A phenylalanine on one helix of the target meets two leucines and a tyrosine of the starting binder at once. It belongs to a largely helical site on a Lawsonia intracellularis protein, designated here only as NA, and the binder is a 67-residue miniprotein with two helices.

Target sequence: MSMAIKIIEHSPFCIVKIIDSLSIENAIAIQQELENIFVTSVTLGELVLDLSNVQNVDFSGIGGVIAALFFARAKGITVILYRPTKHIQEIMWKMQTNNLFPLILSEEELIIHALNS

Starting binder: DEEEIRELRRSLRGLRRFIRYLRRRAERYRGSPLAELYEVAIEIVERAARLVEAFLREALREARRRR

Predicted starting complex, target first:
Amino acid sequence: MSMAIKIIEHSPFCIVKIIDSLSIENAIAIQQELENIFVTSVTLGELVLDLSNVQNVDFSGIGGVIAALFFARAKGITVILYRPTKHIQEIMWKMQTNNLFPLILSEEELIIHALNS
Amino acid sequence: DEEEIRELRRSLRGLRRFIRYLRRRAERYRGSPLAELYEVAIEIVERAARLVEAFLREALREARRRR
Repeated sequence: MSMAIKIIEHSPFCIVKIIDSLSIENAIAIQQELENIFVTSVTLGELVLDLSNVQNVDFSGIGGVIAALFFARAKGITVILYRPTKHIQEIMWKMQTNNLFPLILSEEELIIHALNS
Repeated sequence: DEEEIRELRRSLRGLRRFIRYLRRRAERYRGSPLAELYEVAIEIVERAARLVEAFLREALREARRRR
């Protein structure tokens, strides 16, 4: 079975890495994990979506993941996009979703962000 | 072109499937605060689907013009 996502839990972050493609299945997996956190009453402060290895993306994948990320925001979770490719950014622009979440574009920026949290 | 139309149709089917999933989750949690979160997600995905529908209509219009 291909690993579509990896969930890496780090204090203060939860990092979700998309391995190959941005798909509806990734969005469902993210939603299910967020629901589990809510049901268990574990407080997650921050979700980082790692997009650095995404090679395939389409409108359905972007739309579904954006909805899952808004679900997280509505629960009080801070959401950050990490290293989206130019292609991902272009699709987000077409969907008018490009400014919804802050971007971190390098590992150095992520480390600085973590130290200032 | 033909590939763009296929991709848009596939994307639209995916978004509609996700809406059905979200609606089942909202119903499962009816009466709890979690249901409201699923309703917000549904509105977002429905907006995405409407944008893809618009792109598909334009692509089909362009294909007819070239024939």

All structures and binding effects here are computed, not measured. Each mutant is made from the template, meaning the best design so far, and every mutation is in the binder.

Problem: R17Q replaces an arginine that forms a salt bridge with target Glu25. Can it be regarded as beneficial for engaging the target?

Solution: No, it is predicted to be detrimental. The neutral glutamine finds no lasting partner, so the lost charge pair is the likely cost.

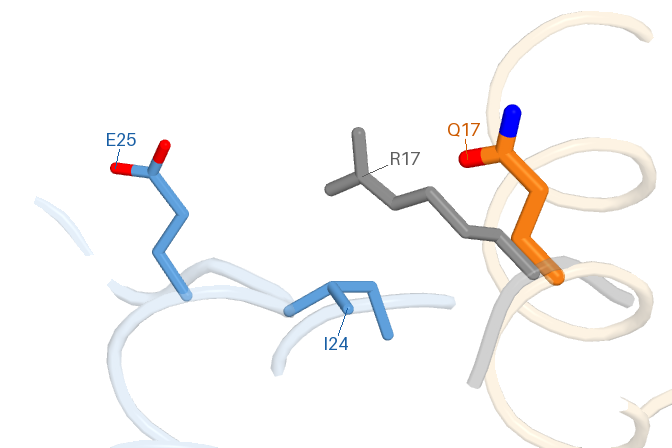
R17Q near target Ile24 and Glu25, with the old side chain in gray, the new one in orange and target residues in blue. Dashes in these pictures mark polar contacts in a single prediction; some don't hold up in repeat predictions, and the text doesn't count them.

Problem: Binder Leu8, in the first helix, rests against target Phe59. What does L8Q do to binding?

Solution: It severely impairs predicted binding, and the mutant cannot be placed reliably on the target. A polar amide is probably poor cover for an aromatic ring.

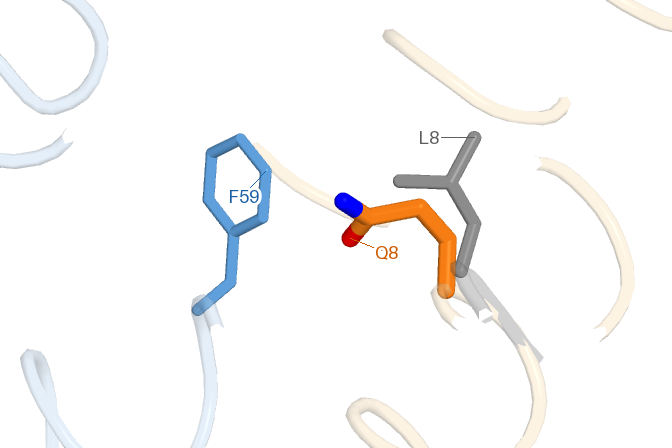
L8Q, overlaid on the template's pose, beside target Phe59.

Problem: Binder Leu22 only grazes target Gln31. Would the L22E mutant bind less well than the template?

Solution: Yes, far less well by prediction, with no dependable binding mode. So light a contact does not explain the loss, though a charge may be costly in a partly buried spot.

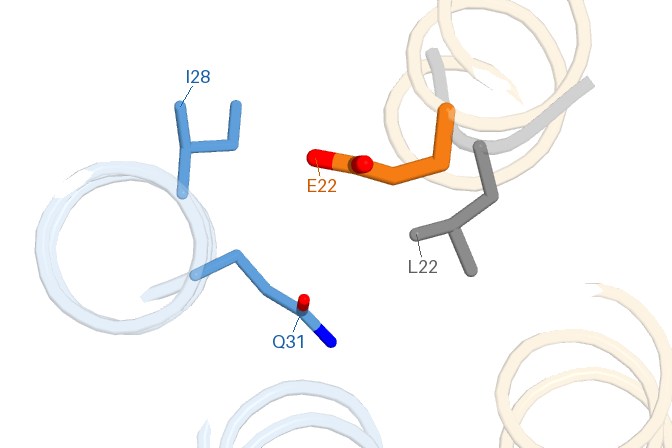
L22E, overlaid on the template's pose, with target Ile28 and Gln31.

Problem: S11A changes a serine against target Phe59 and Ser60, L37H a leucine against Phe71, Ala74 and Lys75, and I44A an isoleucine against Ala67 and Phe70. Does the combination gain affinity?

Solution: No, computed affinity falls sharply, and no convincing complex emerges. Giving up two large hydrophobic side chains is a plausible cause, but the three effects cannot be separated.

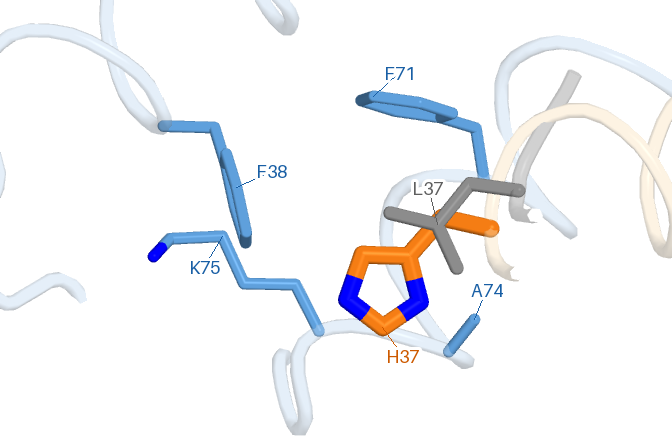
L37H among target Phe38, Phe71, Ala74 and Lys75.

Problem: Binder Pro33, early in the second helix, has no regular contact with the target. Is P33E good or bad for binding?

Solution: Good, the prediction says, and this mutant becomes the template. The glutamate lies against target Phe38 and forms a salt bridge with Lys75. Binder Leu37 also gains contact with target Phe38, and binder Leu22 and Tyr38 with target Gln31, suggesting that the new pairing seats this end more snugly.

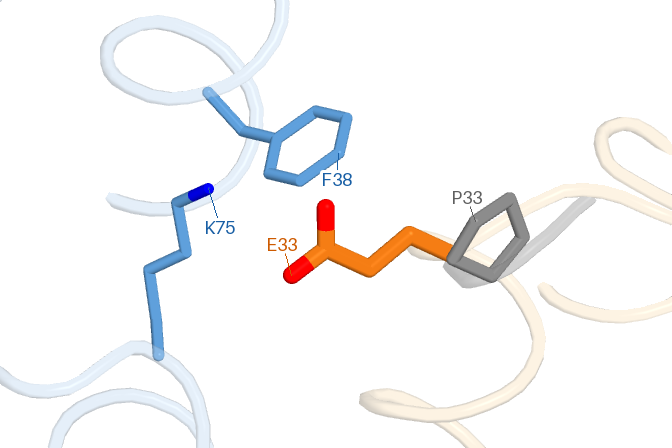
P33E with target Phe38 and Lys75.

Problem: Binder Tyr21 now lies on target Ile28 and Gln31. Is Y21W likely to harm binding?

Solution: No, it is predicted to help, and it is carried forward. Tryptophan keeps both partners and adds target Gln32. Its broader ring probably covers enough extra surface to outweigh the packing lost between binder Ser11 and target Ser60.

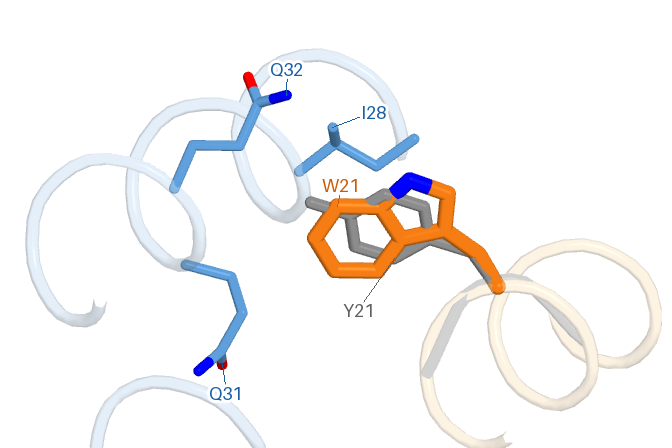
Y21W alongside target Ile28, Gln31 and Gln32.

Problem: A48S changes an alanine that brushes target Gly63 and Met95, L51I a leucine against Met95, and R61E an arginine with no steady partner on the target. Can the set be considered beneficial?

Solution: Yes, modelled binding improves, and all three enter the template. The new residues touch just what the old ones did, so the contacts leave the gain unexplained.

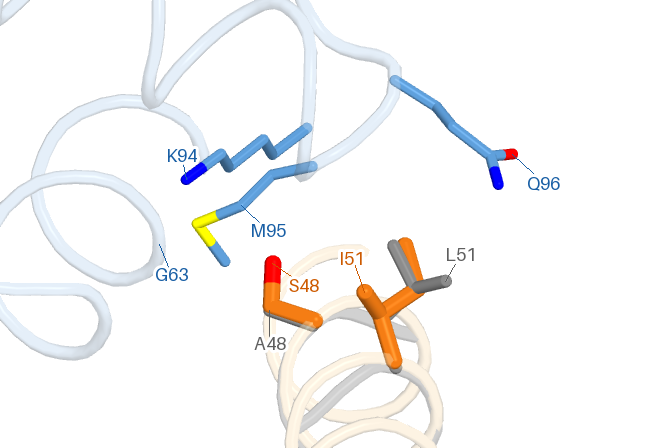
L51I and A48S near target Gly63, Lys94, Met95 and Gln96.

Problem: L15E replaces a leucine on target Ser60 and Gly63, and E33M the glutamate that meets Phe38 and Lys75. Y38A replaces a tyrosine that touches target Gln31 and Phe71 and hydrogen-bonds to Glu35. What do they do to binding?

Solution: They greatly impair it in the calculation, leaving the binder's position uncertain. A charge in a close-packed spot, a broken salt bridge and a missing ring could each contribute.

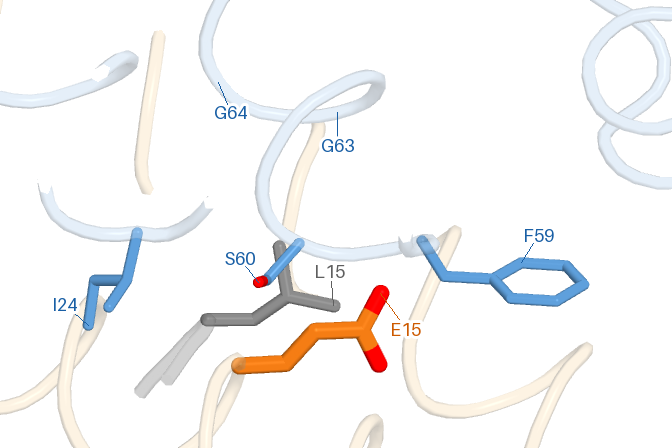
L15E with target Ile24, Phe59, Ser60, Gly63 and Gly64.

Problem: W21Q changes the tryptophan over target Ile28, Gln31 and Gln32, L34A a leucine against Phe38 and Phe71, and V45A a valine skimming Gly63 and Ala67. Would this mutant bind less well than the template?

Solution: Yes, it is expected to bind much less well, and it has no trustworthy docked arrangement. All three mutations remove nonpolar surface, which may be their shared cost.

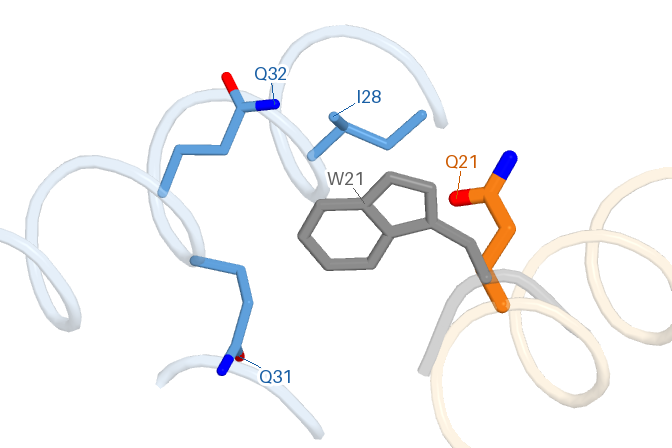
W21Q beside target Ile28, Gln31 and Gln32.

Problem: L34K changes only the leucine that meets target Phe38 and Phe71. Is it a gain-of-affinity mutation?

Solution: No, predicted affinity drops steeply, and the binder finds no clear seat. The two rings probably make an unwelcoming home for a charge that prefers water.

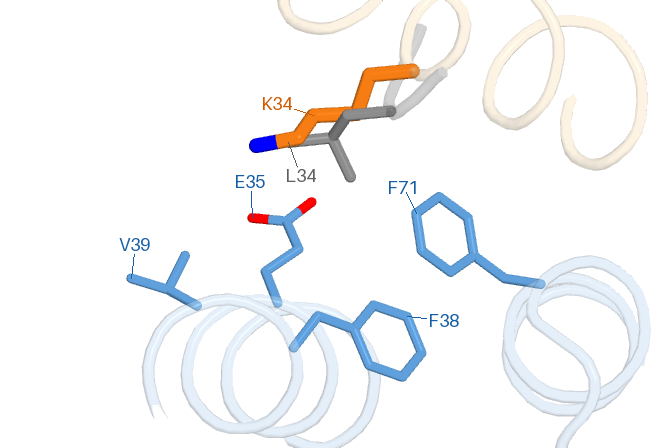
L34K among target Glu35, Phe38, Val39 and Phe71.

Problem: Binder Ile51 sits against target Met95. Good or bad for binding: I51W?

Solution: Bad, as modelled, even though tryptophan keeps target Met95 and adds Gln96. With leucine and isoleucine both accommodated here, the position seems to prefer a compact aliphatic side chain.

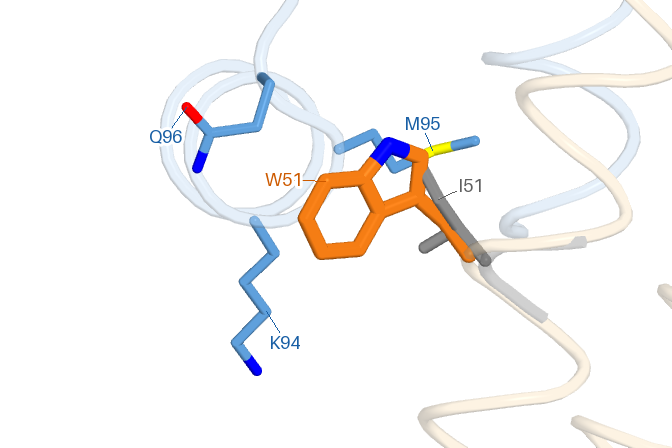
I51W near target Lys94, Met95 and Gln96.

Problem: L34F puts an aromatic ring in place of the leucine against target Phe38 and Phe71. Is it likely to be harmful?

Solution: Yes, the predicted harm is large. The ring touches target Phe38 but loses Phe71. Binder Tyr38 gains packing with target Glu35, but binder Tyr29 lets go of that residue, and binder Leu22 of target Gln31. Taken with the lysine result, this suggests the position needs leucine's shape as well as its oiliness.

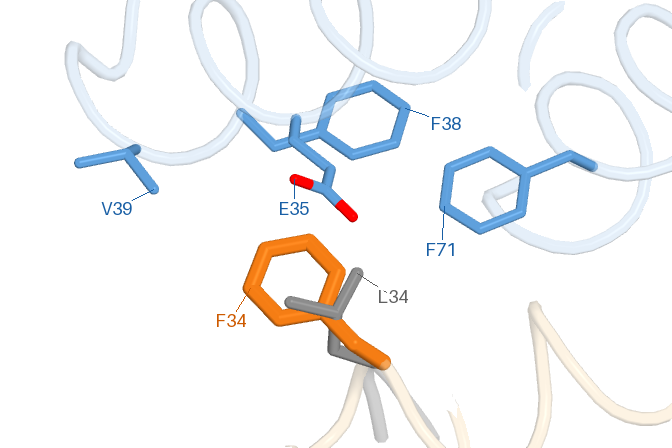
L34F among target Glu35, Phe38, Val39 and Phe71.

Problem: G14K changes a glycine that just reaches target Ile24, F18L a phenylalanine on Ile24, Ala27, Ile28 and Gly64, and R47F an arginine with no persistent target contact in this template. Can they be regarded as beneficial?

Solution: Yes, they are computed to be beneficial, and the template takes all three. The lysine lies along target Ile24 and Ser60 and forms a salt bridge with Asp58, the leucine keeps only Ile28, and the phenylalanine meets Gln96. Binder Leu15 loses target Gly63. The lysine may make up for the smaller leucine beside it, but no mutant isolates its share.

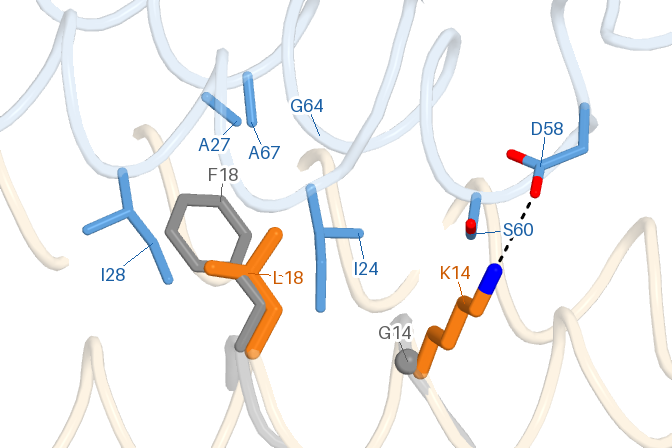
F18L and G14K with target residues including Ile24, Ile28, Asp58 and Ser60.

Problem: R25M replaces an arginine salt-bridged to target Glu35, E33D the glutamate at Phe38 and Lys75, and V40A a valine on Phe70 and Ala74. What happens to binding?

Solution: It is heavily impaired in the prediction, with no well-defined complex. Methionine cannot form the salt bridge, and the two shorter side chains may fall short of their partners.

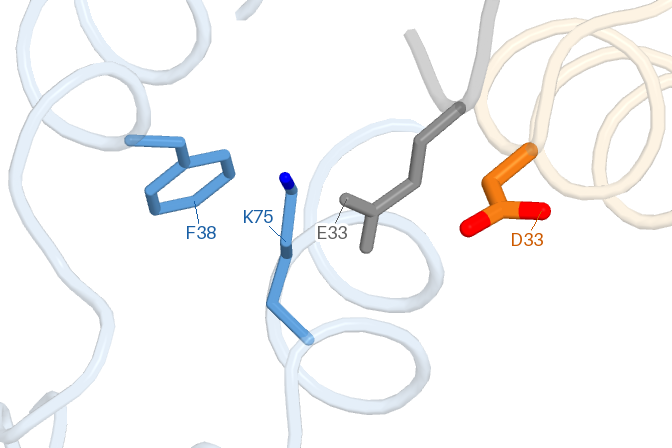
E33D with target Phe38 and Lys75.

Problem: S11A changes a serine now skirting target Asp58, Phe59 and Ser60, Y29Q a tyrosine packed against and hydrogen-bonded to Glu35, and I44Q an isoleucine on Ile66, Ala67 and Phe70. Would this mutant bind less well than the template?

Solution: Yes, predicted binding is far weaker. Binder Ala11 stays in light contact, Gln29 only brushes target Glu35, and binder Gln44 keeps all three neighbours. Binder Lys14 loses its salt bridge, and binder Glu33 and Leu34 lose target Phe38 and Phe71 respectively, though binder Leu15 and Leu18 gain packing. The missing hydrogen bond and an amide on a nonpolar patch are both plausible causes.

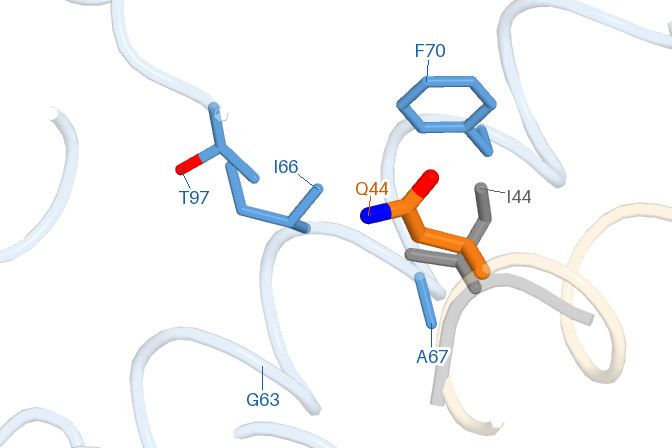
I44Q near target Gly63, Ile66, Ala67, Phe70 and Thr97.

Problem: Binder Leu37 nestles among target Phe38, Phe71, Ala74 and Lys75. Does L37R gain affinity?

Solution: No, it greatly reduces computed affinity. Arginine keeps the first three partners and hydrogen-bonds to the backbone of target Ala74. However, binder Glu33 loses its salt bridge to target Lys75, and binder Val40 comes off target Phe70 and Ala74. The long, positive side chain seems to unsettle its neighbours.

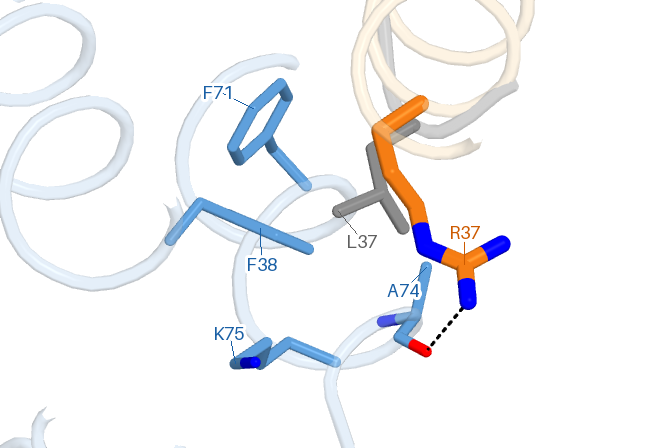
L37R among target Phe38, Phe71, Ala74 and Lys75.

Problem: L15M changes a leucine on target Ser60, L34N a leucine on Glu35, Phe38 and Phe71, and F55H a phenylalanine on Phe59 and Lys94. Good or bad for binding?

Solution: Very bad, by prediction, and the binder has no reliable placement. The asparagine fits the earlier pattern of losses at binder position 34, though the other two mutations may add to the damage.

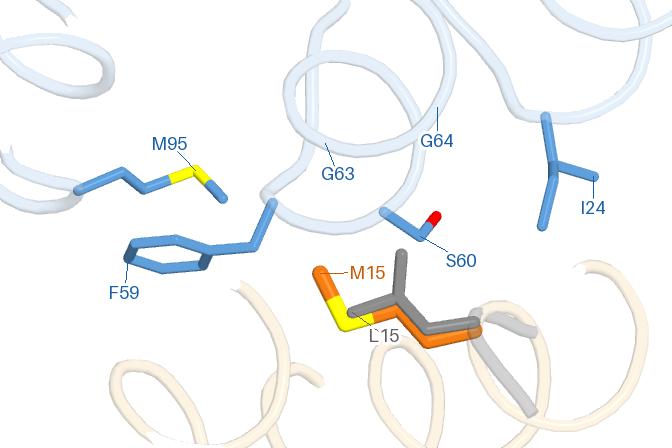
L15M with target residues including Phe59, Ser60, Gly63 and Met95.

The best design carries G14K, F18L, Y21W, P33E, R47F, A48S, L51I and R61E. It is predicted to bind far better than the start, with a confidently modelled interface.

Final binder: DEEEIRELRRSLRKLRRLIRWLRRRAERYRGSELAELYEVAIEIVEFSARIVEAFLREALEEARRRR

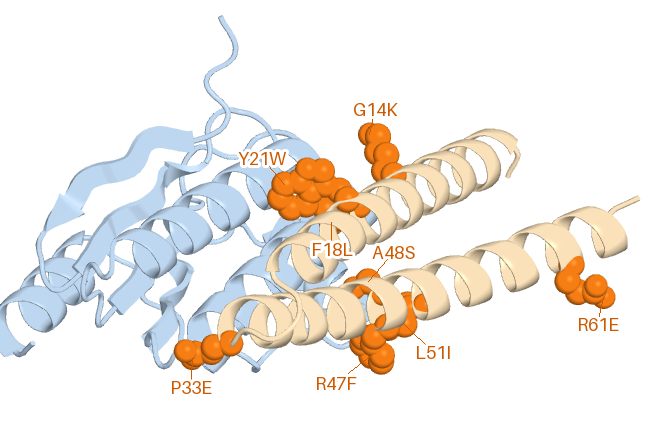
The final complex, with the target in pale blue, the binder in pale orange and side chains that differ from the start as orange spheres.

The predictions favor a binder that covers this target's phenylalanines with well-fitted nonpolar side chains. Single mutations make the clearest case for binder Leu8 on target Phe59, and for binder Leu34 and Leu37 on target Phe38 and Phe71. Binder Leu22 also appears to matter despite its modest contact. Support for binder Leu15, Tyr38, Val40, Ile44 and Phe55 comes only from contacts and combined mutations. A broad tryptophan suits binder position 21, while position 51 does better with a compact aliphatic residue.

Around that core, the predictions favor complementary charges: binder Glu33 opposite target Lys75, an arginine kept at binder position 17 and, less certainly, binder Lys14 at target Asp58 and binder Arg25 at target Glu35. They argue against putting polar or charged groups in place of the core leucines, trimming several packing residues at once, or forcing an aromatic ring into binder position 34 or 51.